Worked example: redesigning a small helical binder against VF_A0006

The target is a VF_A0006 family four-cysteine protein from Burkholderiaceae, possibly one domain of a longer protein, and the binder is a 94-residue miniprotein.

Target sequence: MQPALADGGASYDDCMLLGLRDARNAVASDYIQRSCYALYRNSAMLLPRERAYYECILQNMPGAREQFAIMRINQICSRRGQL

Starting binder sequence: SLSRKEILKKTGKLAMEAFKNGGADDDFEFHASMMEVVDALSPETADALIDMLEKVSKAKSEKEARRNFMSFALSNGFSRSEAEYYFEEAKKAQ

Predicted complex (target, then binder):
Amino acid sequence: MQPALADGGASYDDCMLLGLRDARNAVASDYIQRSCYALYRNSAMLLPRERAYYECILQNMPGAREQFAIMRINQICSRRGQL
Amino acid sequence: SLSRKEILKKTGKLAMEAFKNGGADDDFEFHASMMEVVDALSPETADALIDMLEKVSKAKSEKEARRNFMSFALSNGFSRSEAEYYFEEAKKAQ
């Protein structure tokens, strides 16, 4: 269930807490932070495919440990979006 | 955008860094350098590059690392002589 979008700050905080819970890699955490920001503090600027990219990142990047996995996740998510 | 020579030069440097350092998991500079090259490639070639770098990061010898780099380069249409040159240049820069 997605937090309410009318309060972008609270939804952003919830996104960050959930996404970083099992943080194991600083690069992965950076992807998560940027994705939370785009979805919950900059959402009015998102195209549907950009939203799909960030959602893909939030579903798959948490807990990632090594950078080749991070690269593969980003490549896959980029193909789902038009980034 | 990057020329094919620039791609090969940067890829050789990435390969040597992956071999020497195992592609340190939280290295923002290494990640950014990979993204620079990956963004210049087709999806298929980018996947092959990532595959090659991972294999090189696990290589037990420089010969094994060189073999993986050369296999990537030749399979993706790069000149053998240029690929050998840039791998050697990356080695010397260590």

Every label of tighter or weaker binding below rests on scores of interfaces in predicted structures; nothing here is measured, and whether any of these designs really binds is unknown.

The first step makes two substitutions in the binder, F30L in its second helix and E54L in its third. F30 lies against the target's Q67. E54 rests on the target's F68 and forms a salt bridge with its R72, though it also sits near the like-charged E66. Predicted affinity is far lower, and the starting design remains the incumbent. L30 now only grazes Q67, while L54 keeps F68 but has no partner in R72. Leucine carries no charge, so the lost salt bridge probably contributes, though the pair cannot show how much each substitution costs.

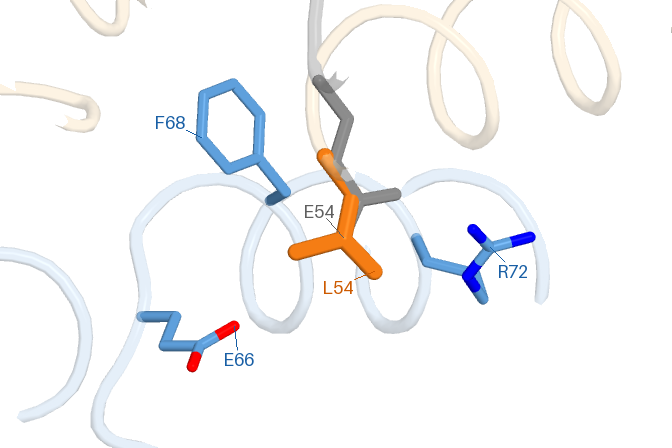
Close-up of E54L with the target's E66, F68 and R72; the old side chain is gray, the new one orange and the target's residues blue. Only one of the repeated predictions is pictured each time, with dashes for its possible hydrogen bonds; only those that persist from model to model count as bonds in the text.

The next step combines D25N, in the loop before helix 2, with A46L in helix 3. D25 hydrogen-bonds through its backbone to the target's N25 and through its side chain to the backbone of Q67, and it lies against E66, a like charge. A46 has only slight contact with Q75. The double mutant is predicted to bind more weakly than the incumbent, which stays. N25 of the binder keeps only light contact with the target's N25 and Q67, and L46 settles against Q75. Elsewhere, I50 gains F68, but V38 loses M71 and D47 loses its salt bridge with R79. Those losses may outweigh the gains, with neither substitution singled out.

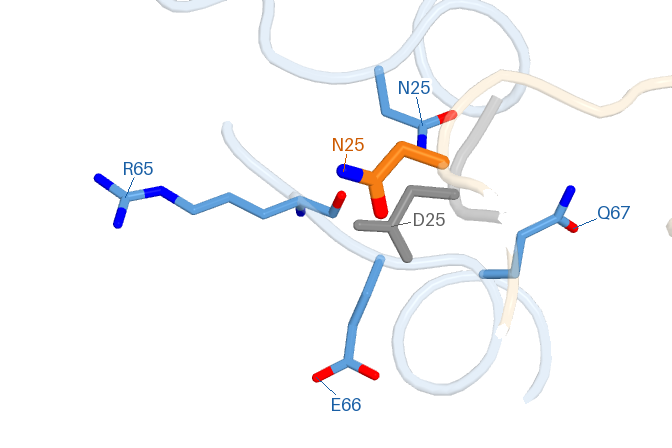
Close-up of D25N with the target's N25, R65, E66 and Q67.

A46L returns in the third step, this time beside V38Q in helix 2. V38 rests on the target's M71. Again the modelled interaction gets weaker, and the incumbent is kept. Q38 has only a faint contact with N74, and M35 also loses M71, although L46 reaches Q75 and F30 gains M71. Glutamine is polar where valine is greasy, which plausibly suits M71 less well; A46L may share the blame.

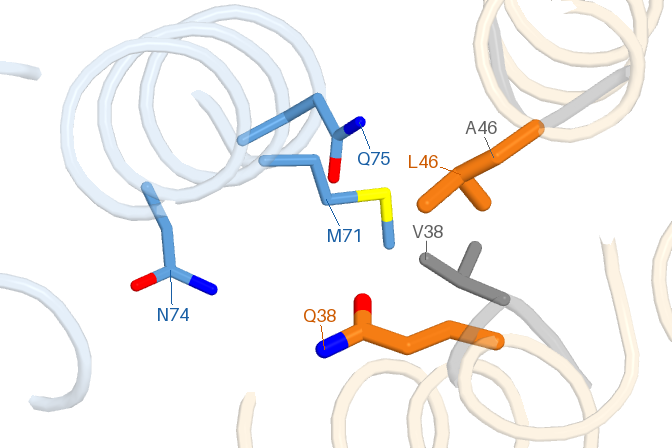
Close-up of V38Q and A46L with the target's M71, N74 and Q75.

D26K, a single substitution in the loop, comes next. D26 lightly touches the target's N25, A26 and V27. By the score the variant is about level with the incumbent, which is not replaced. K26 makes no lasting contact with the target. Since even a reversal of charge changes so little, this side chain probably matters little to the modelled interface.

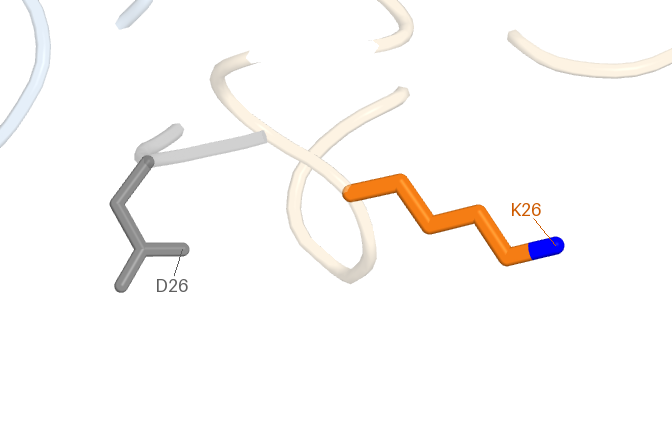
Close-up of D26K, with the old binder laid onto the new pose; no target residue is close enough to be drawn.

In the fifth step M34, in helix 2, becomes arginine. The methionine lies against the target's Q67, F68 and M71. M34R is predicted to bind about as well as the incumbent, so nothing is carried forward. R34 covers the same three residues, perhaps because arginine's long carbon chain can stand in for methionine's. Around it, F30 loses Q67, and H31 and V38 lose M71; the contacts do not explain why these losses leave the score unmoved.

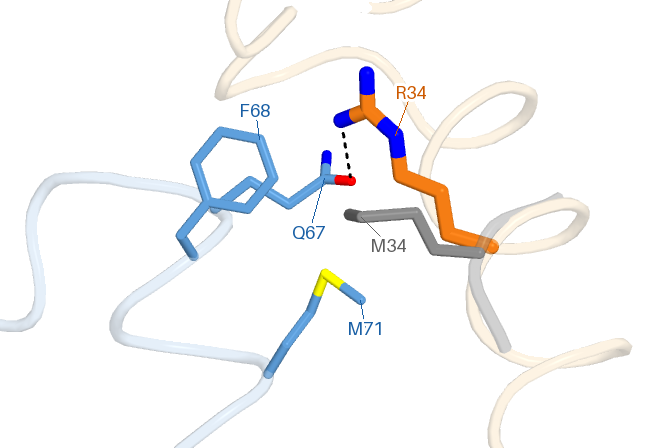
Close-up of M34R with the target's Q67, F68 and M71.

V38 is then tested alone, as V38L. The valine rests on the target's M71. Predicted affinity is essentially unchanged, and the incumbent holds. L38 has light contact with M71 and Q75. Leucine is only slightly larger than valine and just as nonpolar, which may be why the exchange is tolerated.

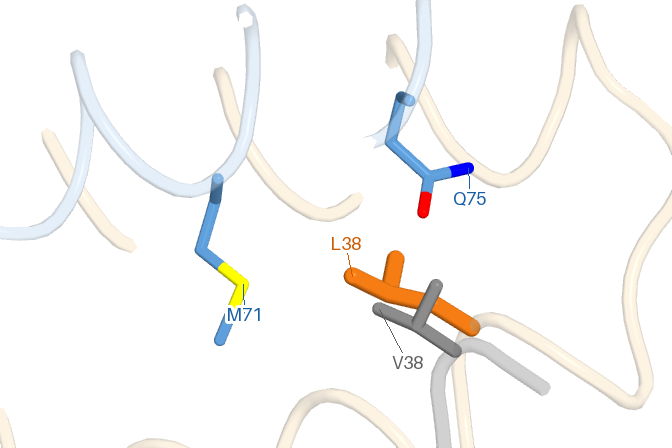
Close-up of V38L with the target's M71 and Q75.

The seventh step pairs D25E in the loop with S57N in helix 3. D25 has the contacts with the target's N25, E66 and Q67 described earlier, and S57 lies against F68. The result is a near tie, and the incumbent stays. E25 merely brushes the target's N25, while N57 keeps F68 and I50 gains it. That extra nonpolar contact may offset what the loop gives up.

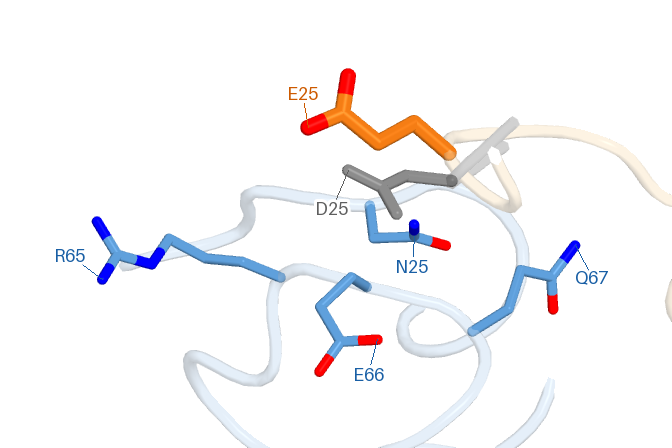
Close-up of D25E with the target's N25, R65, E66 and Q67.

Next come A24L in the loop and M34F in helix 2. A24 grazes the target's Q67; M34 covers Q67, F68 and M71. The modelled interaction is neither clearly stronger nor weaker, so the incumbent is retained. L24 forms a backbone hydrogen bond to Q67, and F34 touches only M71. D26 gains A26 and F30 gains M71, while H31, M35 and V38 all lose M71. Gains and losses may roughly cancel.

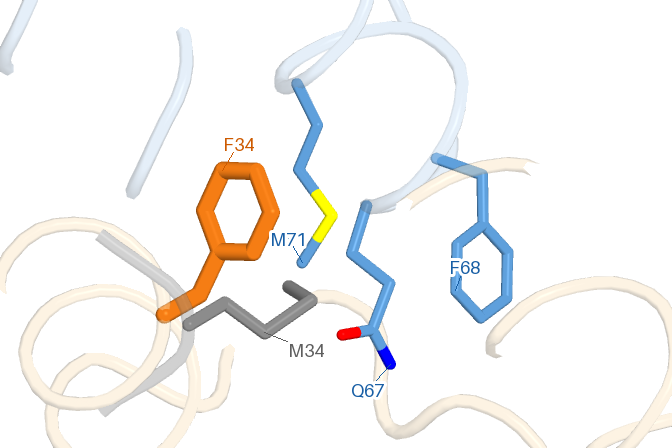
Close-up of M34F with the target's Q67, F68 and M71.

The ninth step joins G22L, in the loop, to E54Q. G22 is in slight contact with the target's F68, and E54 holds both F68 and the salt bridge with R72. This variant is far inferior by the score, and the incumbent stands. The new complex is not modelled confidently enough for its contacts to be read. Glutamine is close to glutamate in size but uncharged, so a missing salt bridge could contribute, as could the bulk added at G22.

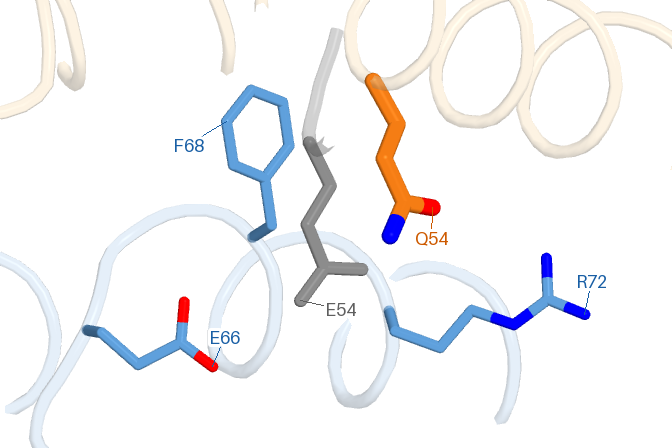
Close-up of E54Q with the target's E66, F68 and R72.

D25N now reappears with D51E in helix 3. D25 contacts the target's N25, E66 and Q67, and D51 forms a salt bridge with R72. The pair is predicted to bind about equally well, and the incumbent is unchanged. The binder's N25 has light contact with the target's N25 and Q67, and E51 with R72. Glutamate keeps the negative charge of aspartate, which may help the change pass, but the weaker contacts do not themselves explain the tie.

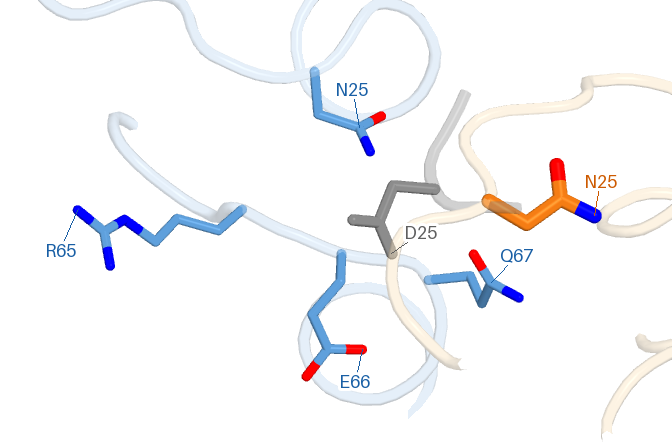
Close-up of D25N with the target's N25, R65, E66 and Q67.

A24D is tested alone in the eleventh step. A24 only skims the target's Q67. Predicted affinity is higher, and A24D becomes the new incumbent. D24 still only skims Q67; the one recorded gain is I50 against F68, some distance along the binder chain. That nonpolar contact may help, but the contacts leave much of the improvement unexplained.

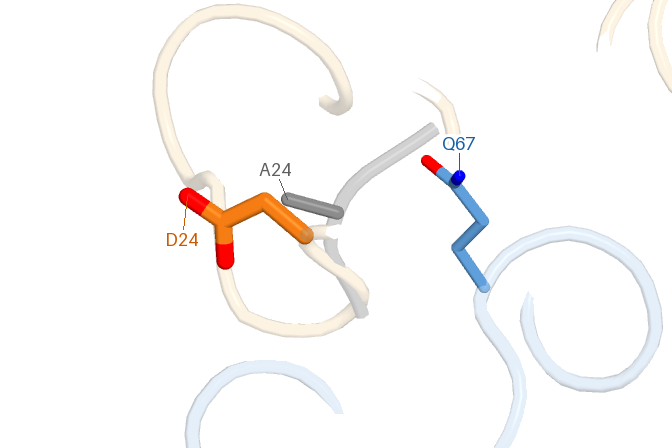
Close-up of A24D with the target's Q67.

On this new background, E54S shortens the helix 3 glutamate that touches the target's F68 and pairs with R72. The variant is predicted to bind worse, so the incumbent keeps its place. S54 still meets F68, but the salt bridge is gone. So is the crowding of like charges, as neither residue 54 nor D25 is now close to E66. Relief from that repulsion apparently does not make up for losing the attraction to R72.

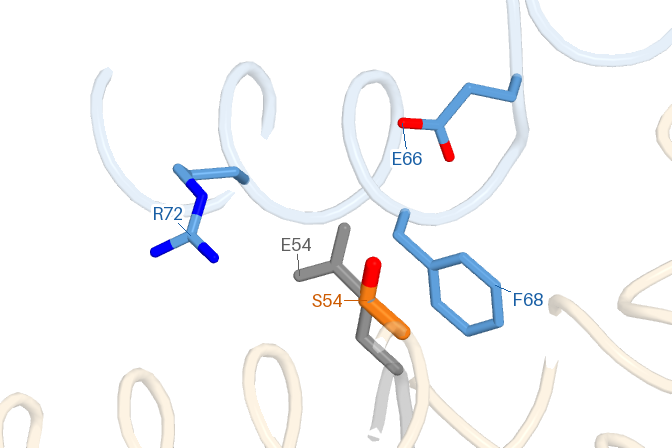
Close-up of E54S with the target's E66, F68 and R72.

The thirteenth step makes D24N and V38P together. D24 grazes the target's Q67, and V38 rests on Q75. Predicted affinity falls far below the incumbent's, which is kept. N24 behaves much like D24, and P38 even touches both M71 and Q75. M35 gains N74 and P43 gains R79, while D26 loses a hydrogen bond to N25, F30 loses F68 and H31 loses M71. Proline tends to disrupt helices, a plausible cause that this pair cannot isolate.

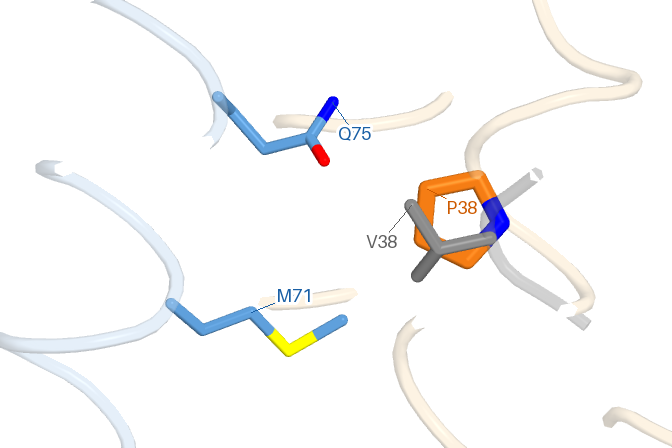
Close-up of V38P with the target's M71 and Q75.

D27Q and F28W follow, at the start of helix 2 and just before it. D27 slightly touches the target's V27; F28 covers A26, V27 and D30. The double mutant is predicted to bind more weakly, and the incumbent remains. W28 keeps only V27. Q27 hydrogen-bonds to N25 and D24 to Q67, but D25 loses N25 and E66. Tryptophan's larger ring system may fit this patch less well than phenylalanine's, although D27Q changes too.

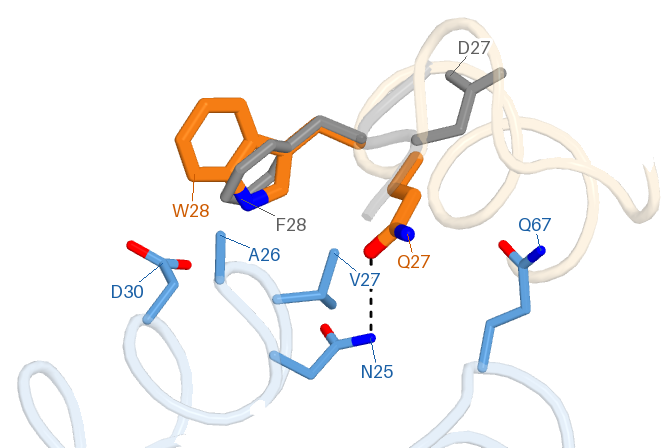
Close-up of F28W and D27Q with the target's N25, A26, V27, D30 and Q67.

The next substitution is I50L in helix 3, where isoleucine lies against the target's F68, M71 and R72. It is inferior by the score and is not carried forward. L50 keeps M71 and R72 but loses F68. D24 and D27 gain backbone hydrogen bonds to Q67 and M34 touches it, while D25 loses E66 and D26 its hydrogen bond to N25. The two side chains are equal in size but branch differently, so shape is the likelier issue.

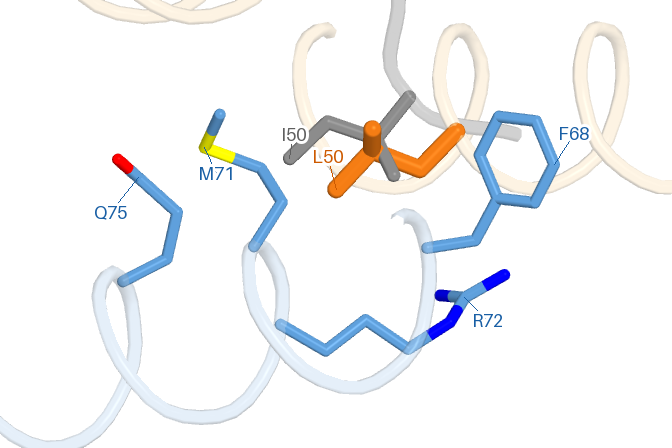
Close-up of I50L with the target's F68, M71, R72 and Q75.

L53R places a charge in helix 3 where leucine rests on the target's F68. The modelled interaction becomes far weaker, and the incumbent stays. R53 has only loose contact with Q67, F68 and M71, and F30 loses Q67 and F68. A new D47 salt bridge with R72 and a D27 backbone hydrogen bond to Q67 do not rescue it. A charged side chain is probably a poor replacement for a nonpolar one against F68.

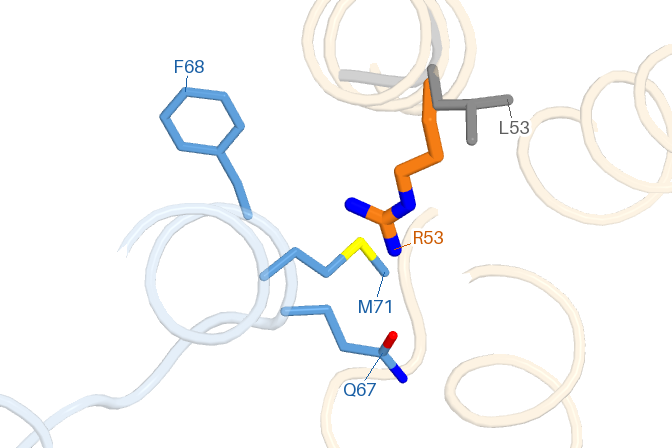
Close-up of L53R with the target's Q67, F68 and M71.

D27S then tests the loop residue alone. D27 has slight contact with the target's V27. The score barely moves, and the incumbent is retained. S27 touches V27 just as lightly, and M34 gains Q67. The aspartate's charge seems to matter little here.

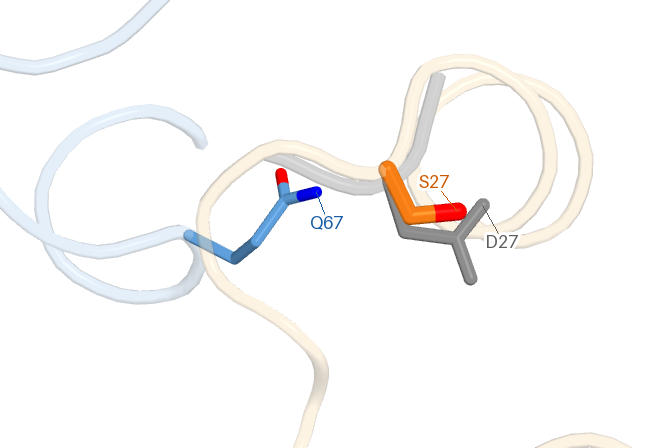
Close-up of D27S with the target's Q67.

The same aspartate, with the same slight contact, is next replaced by isoleucine. D27I is also predicted to be on a par with the incumbent, which stays. I27 now lies against V27, and G23 and D24 gain hydrogen bonds to Q67, but D25 loses its bond to N25 and its contact with E66. The nonpolar gain may be balanced by these losses.

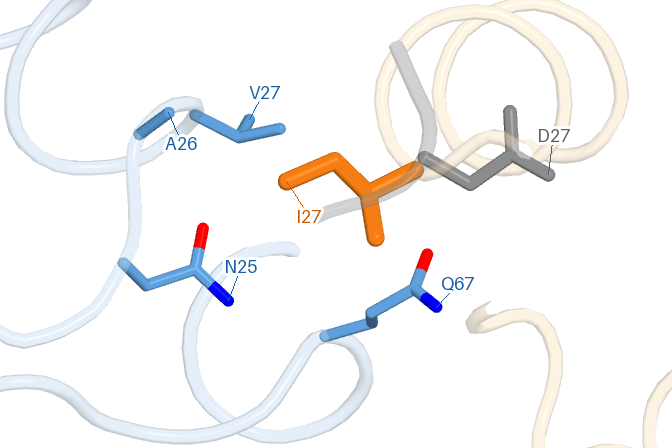
Close-up of D27I with the target's N25, A26, V27 and Q67.

The nineteenth step combines G23P and D25N in the loop. G23 has no lasting contact with the target, while D25 bonds to N25 and Q67 and lies against Q67 and the like-charged E66. The pair is predicted to bind more tightly and becomes the incumbent. P23 rests on E66 and F68 and shares a backbone hydrogen bond with Q67; the binder's N25 bonds through its backbone to the target's N25 and Q67. D24 gains a salt bridge with R65, though D26 loses its hydrogen bonds and D47 its salt bridge with R79. Removing a negative charge near E66 may help, but the shares of the two substitutions remain unknown.

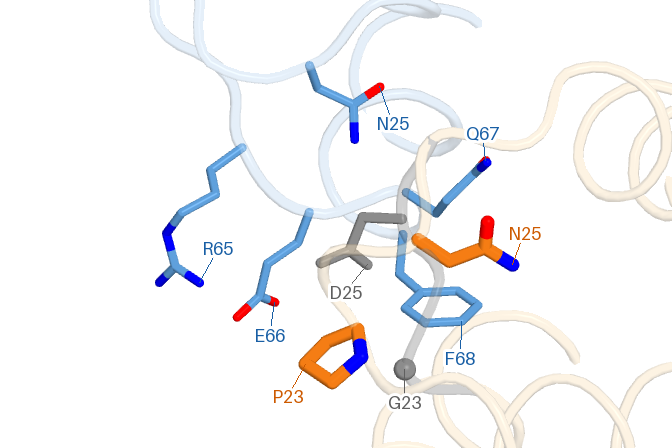
Close-up of D25N and G23P with the target's N25, R65, E66, Q67 and F68.

This last incumbent is the best design overall. It carries G23P, A24D and D25N, and its predicted affinity is far higher than the starting binder's.

Final binder sequence: SLSRKEILKKTGKLAMEAFKNGPDNDDFEFHASMMEVVDALSPETADALIDMLEKVSKAKSEKEARRNFMSFALSNGFSRSEAEYYFEEAKKAQ

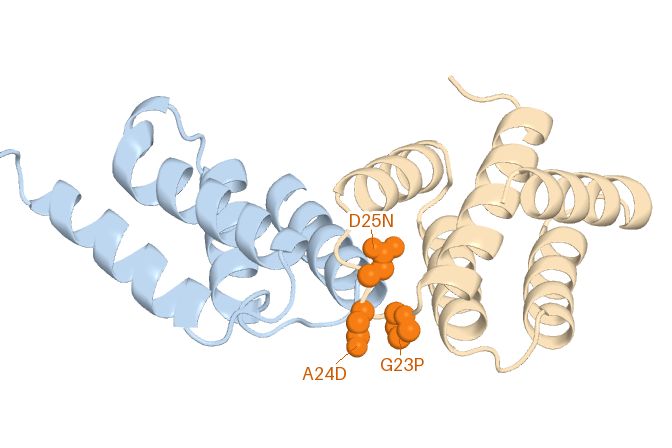
The whole final complex, with the target pale blue, the binder pale orange and the side chains that differ from the start shown as orange spheres.

What the predictions favor is a binder with a nonpolar core, a well-placed negative charge and a fitted loop. At the core, L53 and I50 face the target's F68 and M71: keep 53 nonpolar, and keep isoleucine at 50, since even leucine scores worse. Position 38 accepts valine or leucine; glutamine and proline appear only in losing pairs, so the case against them is suggestive. Position 34 is more forgiving, tolerating arginine alone and phenylalanine in a pair. Phenylalanine is the safer choice at 28 and 30, though their replacements were tested only in company.

At 54, keep glutamate, which can pair with the target's R72. Serine alone scores worse, and leucine and glutamine each belong to a far weaker pair. At 51, either acid seems acceptable, though glutamate was tried only alongside D25N.

In the loop, aspartate at 24 is favored, and in the final model it pairs with R65. Proline at 23 with asparagine at 25 is favored as a combination; D25N without G23P brought no gain in either of its other pairings. Positions 26 and 27 tolerate change and offer little leverage. Avoid placing a charge against F68 or giving up the partner of R72, and be wary of A46L, which was in two losing pairs but never tested alone.